# Side-chain swaps in a minibinder against an EthD domain

The target is an EthD domain-containing protein from Clonostachys.

Target sequence: MFSQSNITVLYQSCPDGNGSFNIEYYVEKHMKLVEKAWKAVGIQAWQVIKFAGQPAGSPQPYCAAAIVTFDSRDGAERALQAEETKEVFGDVPNFTNLTPLLMTGDVSGRWVTSSSEQC

Starting minibinder sequence: QRERERRRREARRESEEALRFARRQARGIKKIIMKRLRKQRKKQGKGKGKGKKKKKIKFTKRQLKQLLRWLLWFLRQMYELRVRRRRRRRRRQ

The predicted pose of the binder on its target:
């Protein structure tokens, strides 16, 4: 149905309070670097999620995530091997000391409203 | 057959090349990370007690080691998977 694939990155919370995540840098600087680095391999979209708090008494396992969409599975796989990707992973200390959890997956369903044409 | 043996040798060469590439990438990324962290230490030492309280990313030794080990493992896995997929497609063609 869809041929698109994602790279999903989760940043694991540090329960001892030693974790840091600079969301402003991530959105404003890091994701621009990602766009540039992965343009040649079919990046289509990205979104960054800052997770809200958990219900009382529940630990927060992740503090942030990024979902990066590619026009093909091959493009997502080539992104991880591209020479330009060194700059992407090399940038991590500028925004976090947390360990990323990285997963790839095919898009199995998607819906967007037509109002996305606002510009 | 001789063609099968030839293709097996080619596949082994491709796998070895993929692994060498992944290692070079990981070393390159590690170099960038370590250079960045050295810069941060130098700047911090010069400005001790001077600037405003800014949100700085500080790595413990354990956190840095975990990140670098994960990066190397991850790059190897993704590279090996891609090489295996390409070899399977070629064998079927």
């Amino acid at each position: 149905m869809f041929s698109q694939s994602n790279i999903t990155v989760l940043y694991q919370s540090c329960p001892d309070g030693n974790g840091s995540f600079n969301i402003e840098y991530y959105v404003e600087k890091h994701m621009k670097l990602v766009e540039k680095a992965w343009k040649a391999v079919g990046i289509q979209a990205w979104q960054v999620i800052k997770f809200a708090g958990q219900p009382a008494g529940s630990p927060q396992p992740y503090c942030a995530a990024a979902i990066v969409t590619f026009d093909s599975r091959d493009g997502a796989e080539r992104a991880l091997q591209a020479e330009e990707t060194k700059e992407v992973f090399g940038d991590v200390p500028n925004f976090t000391n947390l360990t990323p959890l990285l997963m790839t997956g095919d898009v199995s369903g998607r819906w967007v409203t037509s109002s996305s044409e606002q510009c | 057959q001789r063609e099968r043996e030839r293709r097996r040798r080619e596949a082994r060469r491709e796998s070895e090349e993929a692994l060498r590439f992944a290692r070079r990438q990981a070393r390159g990324i590690k170099k960038i990370i370590m250079k960045r962290l050295r810069k941060q230490r130098k700047k911090q030492g010069k400005g001790k007690g001077k600037g405003k309280k800014k949100k700085k990313i500080k790595f413990t030794k354990r956190q840095l080691k975990q990140l670098l080990r994960w990066l190397l493992w991850f790059l190897r896995q993704m590279y090996e998977l891609r090489v295996r997929r390409r070899r399977r497609r070629r064998r079927r063609q």

All structures and binding effects here are model predictions, and experiments might show something different.

Design 1. The swap Q63L, in the binder's second helix, is predicted to be neutral, and the starting sequence remains the working design. Gln63 hydrogen-bonds to the target's Asn97 and to the backbone of its Asn18. Leucine cannot form these side-chain bonds but still rests against Asn97. The bonds may therefore be worth little, or new contacts elsewhere, such as binder Trp70 with target Leu101, may offset their loss.

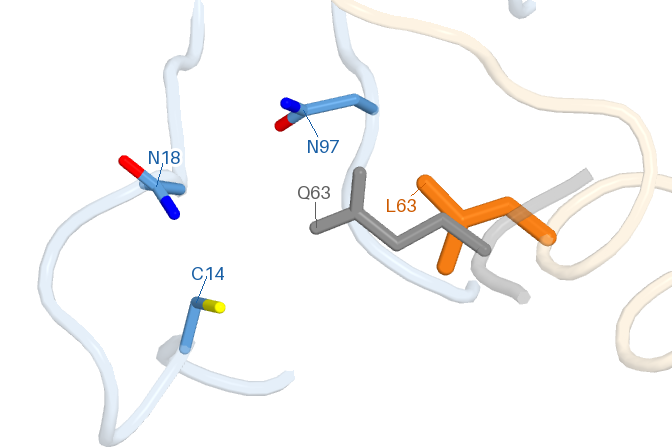
Q63L beside target Cys14, Asn18 and Asn97, with the old side chain gray, the new one orange and target residues blue, as in all the close-ups. Here and below, any dashes link polar atoms that lie close in one sampled model; the text goes by what most predictions agree on, which may be fewer bonds.

Design 2. Together, I57L and L67R are predicted to be strongly deleterious, and neither is kept. Ile57, in the loop between the binder's helices, lies against target Ser20, Phe95, Thr96 and Asn97, while Leu67 in the second helix covers target Pro100. The altered binder has no reliably modelled position on the target. A charge against the nonpolar proline ring is a plausible cause, but the shifted branch point at position 57 could also matter.

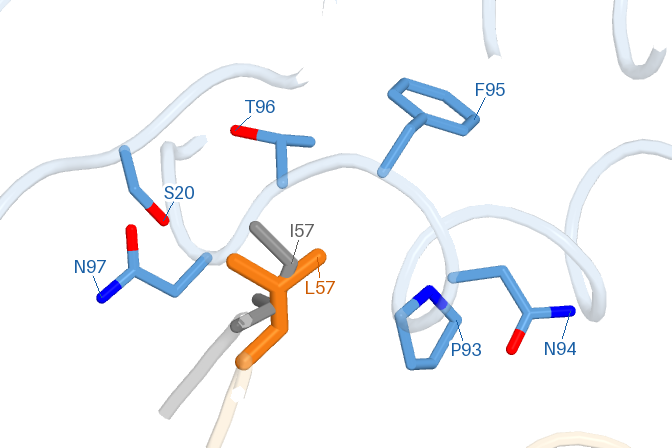
I57L with target Ser20 and the stretch from Pro93 to Asn97.

Design 3. With F59A in the binder's loop, the design is inferior by the score and is set aside. Phe59 spreads its ring over target Pro93, Thr96 and Asn97. With alanine there, the complex cannot be modelled with confidence. A lone methyl group is probably too short to cover this patch.

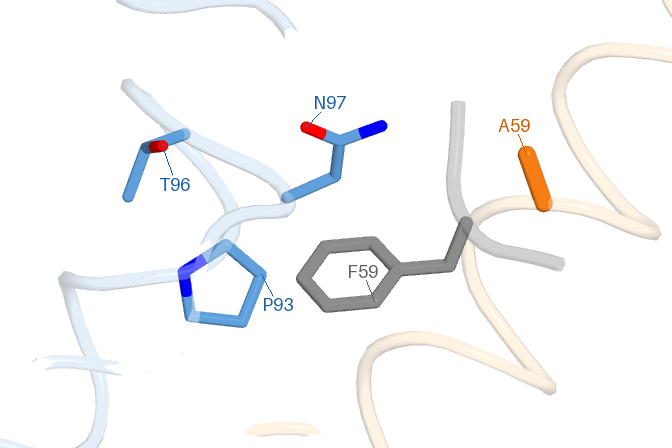
F59A with target Pro93, Thr96 and Asn97.

Design 4. At the same position, F59E is predicted to be deleterious, so Phe59 stays. Once more the binder's placement is uncertain. Glutamate has more reach than alanine, but the target's Pro93, Thr96 and Asn97 offer no positive charge to repay the cost of stripping water from a carboxylate. The site seems to need nonpolar character as well as length.

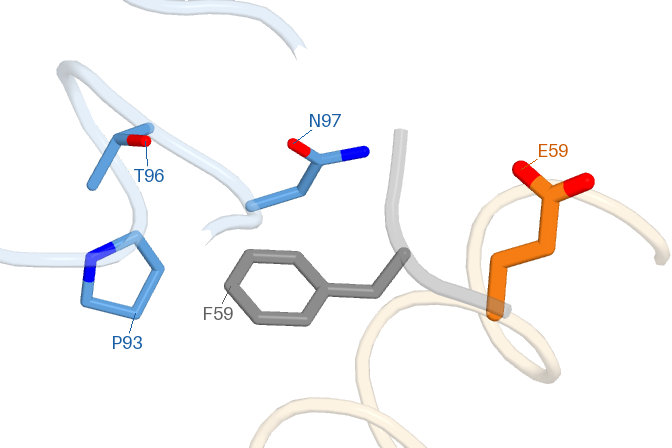
F59E with target Pro93, Thr96 and Asn97.

Design 5. F74W, in the second helix, gives a design that is inferior by the score and is not retained. The binder's Phe74 sits against target Leu80 and Leu102, a natural match of aromatic ring and aliphatic side chains. Tryptophan is larger and adds a polar NH, either of which might suit the site less well. No dependable arrangement emerges to show which.

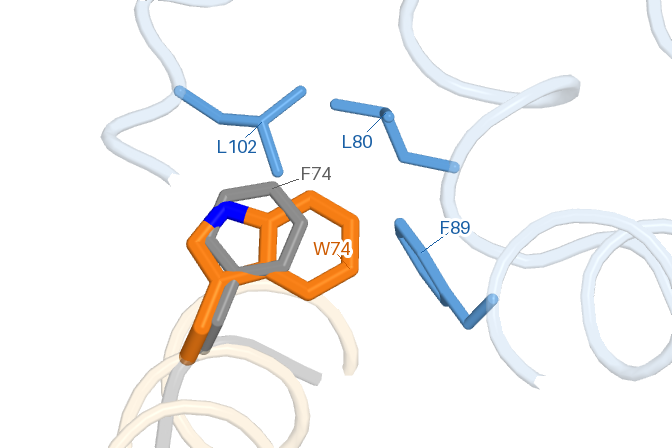
F74W among target Leu80, Phe89 and Leu102.

Design 6. The loop swap F59M is predicted to be strongly beneficial and enters the working design. Methionine keeps the phenylalanine's contacts with target Pro93 and Asn97 while giving up Thr96. In the binder's first helix, Ile32 now touches target Glu87, and Arg36 forms a salt bridge with it. A flexible nonpolar chain may fill the site while letting the binder settle more comfortably than a rigid ring does.

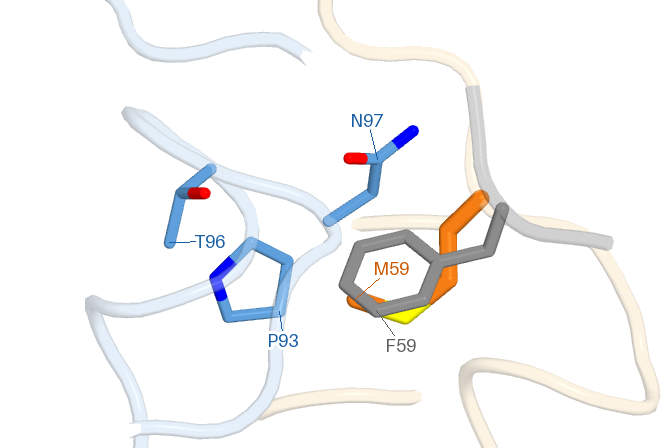
F59M with target Pro93, Thr96 and Asn97.

Design 7. For I33F, in the first helix, the predicted effect is strongly deleterious, and the isoleucine stays. Ile33 fits against target Gly90 and Pro93, whereas the phenylalanine variant finds no convincing placement. Glycine lets a partner come very close to the target's backbone, so this spot probably has little room for an aromatic ring.

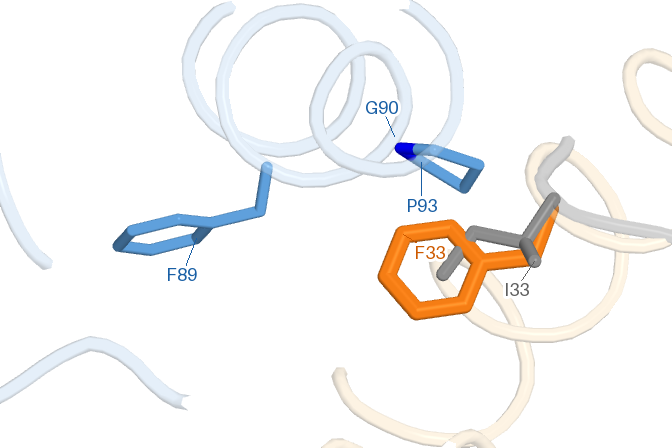
I33F with target Phe89, Gly90 and Pro93.

Design 8. R36N, one turn further along the first helix, is superior by the score and joins Met59 in the working design. Arg36 forms salt bridges with target Glu87 and Asp91. Asparagine trades them for a hydrogen bond to the backbone of target Gly90 and a contact with Asn94. Nearby, binder Leu37 meets target Pro93, and binder Gln40 hydrogen-bonds to that proline's backbone. The shorter side chain appears to allow a closer fit, which can outweigh salt bridges exposed to water.

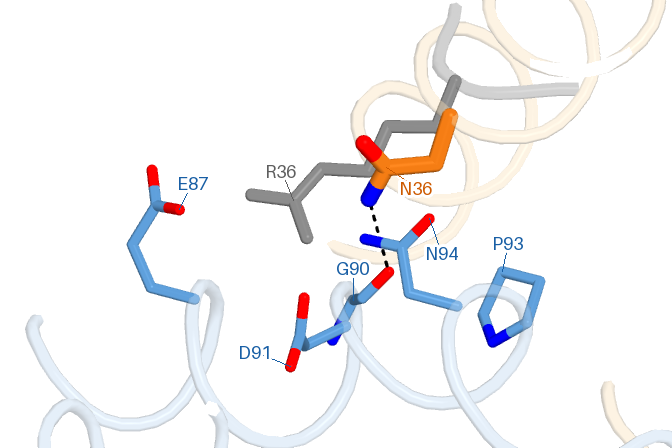
R36N with target Glu87, Gly90, Asp91, Pro93 and Asn94.

Design 9. M59F, which restores the original loop residue, is predicted to be deleterious, and methionine is retained. The ring regains target Thr96 in addition to Pro93 and Asn97, but binder Ile57 loses touch with target Ser20. The preference for methionine thus holds with either arginine or asparagine at binder position 36. Touching more of the target does not in itself make a side chain a better fit.

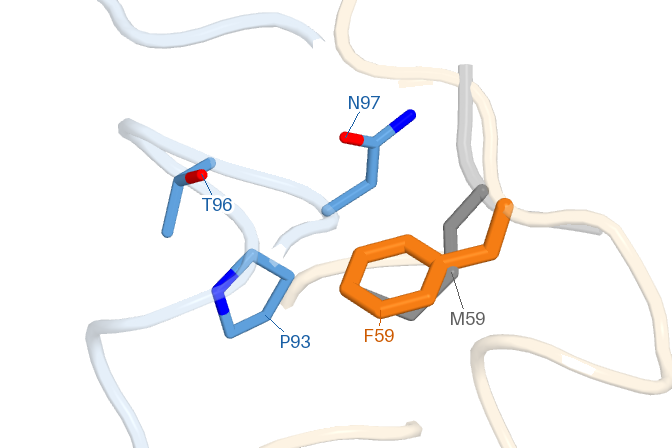
M59F with target Pro93, Thr96 and Asn97.

Design 10. The pair G45R and Q63K is predicted to be neutral, leaving the working design as it is. Binder position 45, in the first helix, has no lasting contact with the target as either glycine or arginine. In this comparison Gln63 simply lies against target Asn97, and lysine keeps that contact while reaching Asn18 too. The extra reach brings no evident benefit.

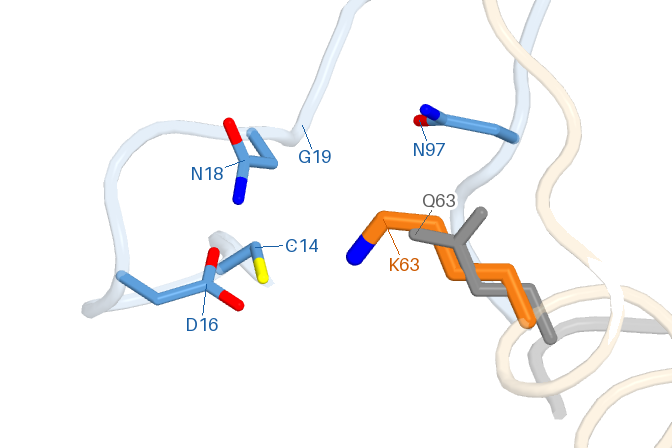
Q63K near target Asp16, Asn18 and Asn97.

Design 11. Combining G28E and N36K in the first helix makes the design inferior by the score, and both are dropped. Gly28 only grazes target Lys86. Glutamate forms a salt bridge with that lysine but also approaches the like-charged target Glu83. Lys36 lies against target Gly90 and Asp91, without the asparagine's backbone hydrogen bond or its contact with Asn94. A penalty for a long cation at position 36 would agree with design 8, though repulsion at position 28 may contribute.

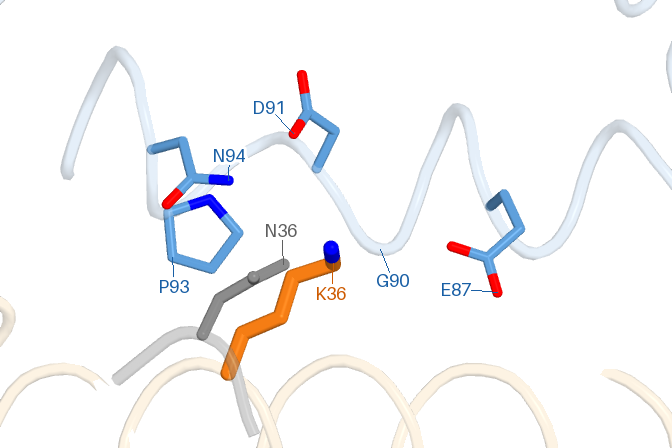
N36K with target Glu87, Gly90, Asp91, Pro93 and Asn94.

Design 12. R85H, late in the second helix, is neutral in the prediction and is not adopted. Arg85 forms a salt bridge with target Glu77 but sits close to the positive target Arg73. Histidine, likely uncharged, hydrogen-bonds to Glu77 and rests against Arg73. Weakening an attraction and relieving a repulsion may roughly cancel.

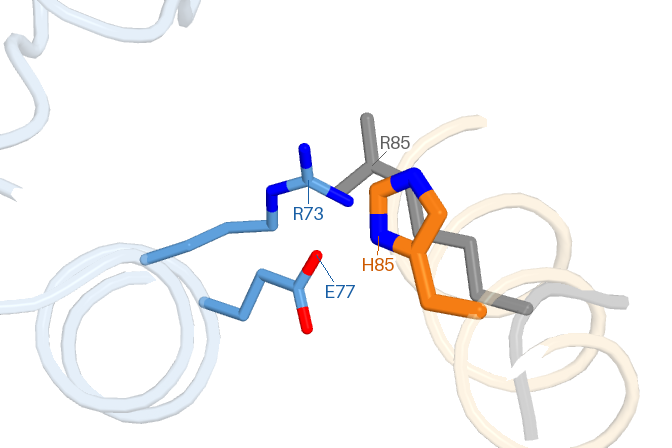
R85H with target Arg73 and Glu77.

Design 13. L37M and F74W together are predicted to be deleterious, so the working design stands. In the first helix, Met37 touches target Pro93 just as leucine does. In the second, Trp74 keeps target Leu80 and Leu102 but exchanges Phe89 for Thr104. Since F74W is also unfavorable alone in design 5, it is the likelier cause, perhaps because the larger ring fits the hydrophobic patch less well. The effect of L37M is not isolated.

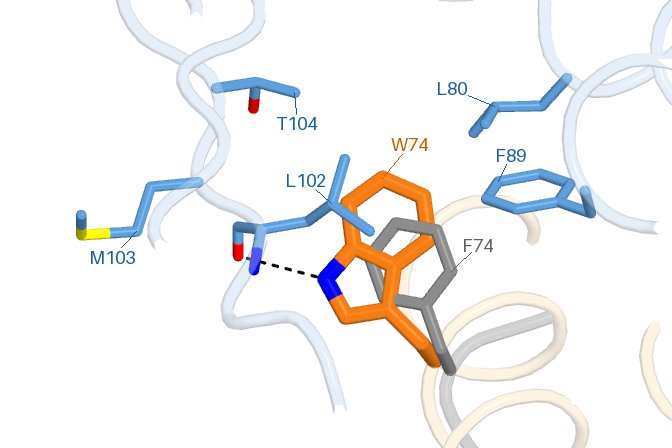
F74W with target Leu80, Phe89, Leu102 and Thr104.

Design 14. With L37K in the first helix and K55E in the loop, the predicted effect is neutral, and neither swap is carried forward. Leu37 touches target Pro93, while Lys55 touches target Asn22 and pairs with Glu24. Neither replacement holds a steady contact. Binder Asn36 and Gln40 also lose their backbone hydrogen bonds to the target, although binder Leu67 picks up Pro93. The contacts do not explain why so much loss is tolerated, and they caution against crediting those hydrogen bonds alone for design 8.

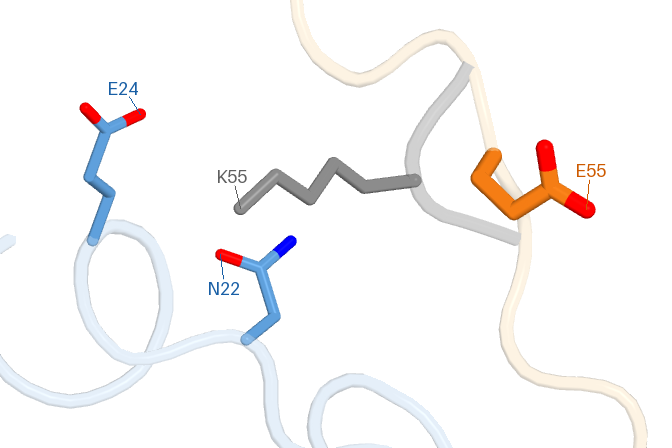
K55E with target Asn22 and Glu24.

Design 15. F21E, in the first helix, is predicted to be neutral, and the working design keeps its phenylalanine. Phe21 leans on target Gln81, whereas glutamate makes no persistent contact with the target. An aromatic ring against a polar residue at the rim of the interface seems to contribute little.

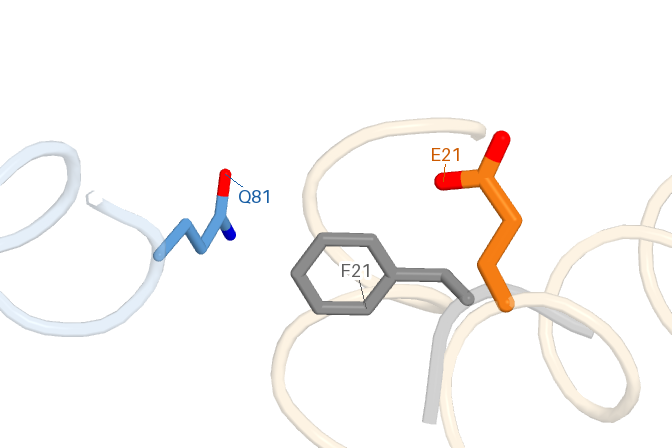
F21E with target Gln81.

Design 16. The design carrying Q25N and L75Y is superior by the score, and both swaps enter the working design. In the first helix, Gln25 only brushes target Gln81, Ala82, Glu83 and Lys86, while asparagine settles against Lys86 and hydrogen-bonds to it. In the second, Leu75 hardly reaches target Leu80, while tyrosine packs against target Phe89. Binder Met78 and Leu81 also gain contact with target Gln81, and binder Arg85 moves clear of target Arg73. The new hydrogen bond and the aromatic pairing are both plausible sources of the gain, and their shares cannot be separated.

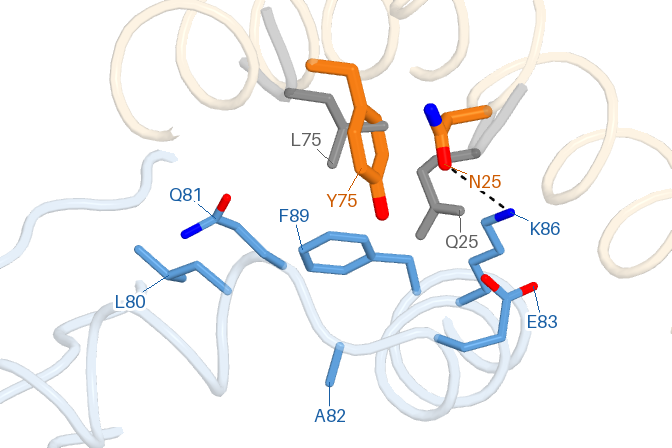
Q25N and L75Y with target Leu80, Gln81, Glu83, Lys86 and Phe89.

Design 17. Q63K on its own is predicted to be neutral and is not kept. Here Gln63 hydrogen-bonds to target Asn97 and the backbone of target Asn18. Lysine loses those bonds, stays against Asn97 and forms a salt bridge with target Asp16, as does the neighboring binder Arg62. Binder Gln66 meanwhile leaves target Thr99. In line with designs 1 and 10, this position seems to accept quite different chemistries.

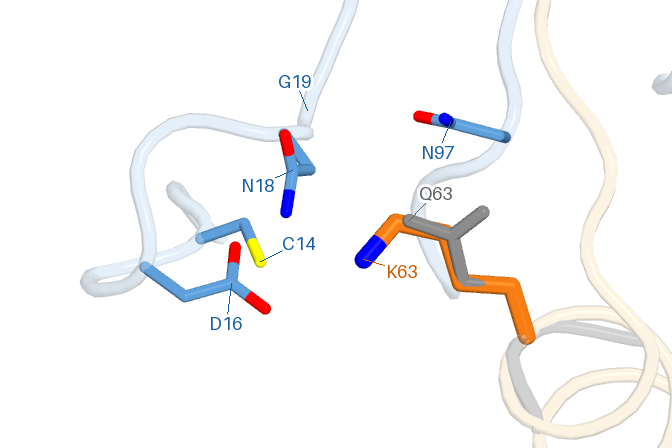
Q63K near target Asp16, Asn18 and Asn97.

Design 18. I57V with Q63Y is predicted to be deleterious, and both are discarded. The shorter Val57 keeps target Phe95, Thr96 and Asn97 but no longer reaches Ser20. Tyr63 replaces the glutamine's hydrogen bonds with ones to the backbone of target Thr96 and Leu98, and lies against Asn97 and Leu98. Binder Asn36, Leu37 and Gln40 lose contacts with target Pro93 and Asn94. Either the trimmed loop residue or the bulky tyrosine could be shifting the binder unfavorably.

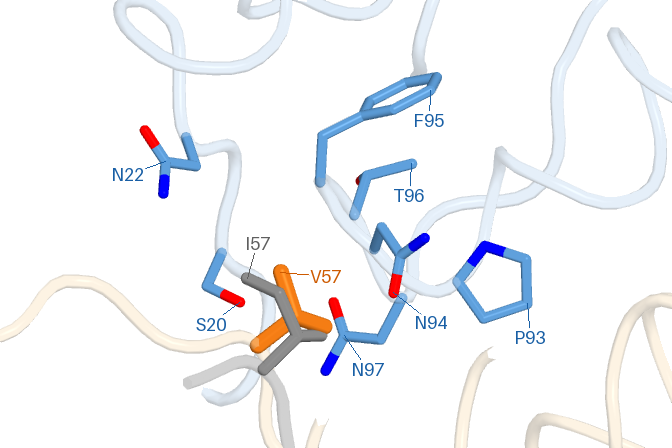
I57V with target Ser20, Phe95, Thr96 and Asn97.

The best design overall is design 16, which carries Q25N, R36N, F59M and L75Y. It is far superior to the start by the score, and its interface is modelled with confidence.

Final minibinder sequence: QRERERRRREARRESEEALRFARRNARGIKKIIMKNLRKQRKKQGKGKGKGKKKKKIKMTKRQLKQLLRWLLWFYRQMYELRVRRRRRRRRRQ

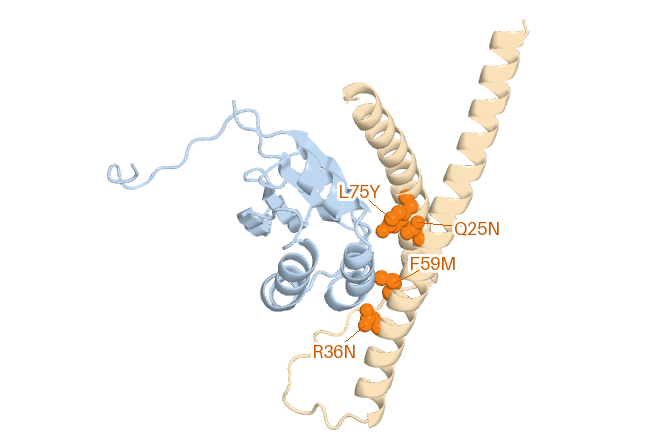
The whole final complex, with the target pale blue, the binder pale orange and the side chains that differ from the start as orange spheres.

Against this target, the predictions favor nonpolar side chains of well-matched size at the center of the interface. The binder's Ile29, Trp70, Leu71, Phe74 and Tyr75 gather around target Phe89, with Phe74 also covering Leu80 and Leu102. Around target Pro93, the preferred binder residues are a compact isoleucine at 33 and a flexible methionine at 59. The loop's Ile57 is worth preserving, though it is only ever changed alongside another residue.

Beside this core, short amides are favored: binder Asn36 near target Gly90 and Asn94, and binder Asn25 at target Lys86, the latter supported only in combination with Tyr75. Binder positions 21, 63 and 85 tolerate substitution, as do 37 and 55 when changed together, and a new salt bridge is no guarantee of better predicted binding.

The predictions argue against larger rings at binder positions 33 and 74, against alanine, glutamate or phenylalanine at 59, and against arginine at 36. Less certainly, because they appear only in paired swaps, they also disfavor lysine at 36, glutamate at 28 near target Glu83, and arginine at 67 near target Pro100.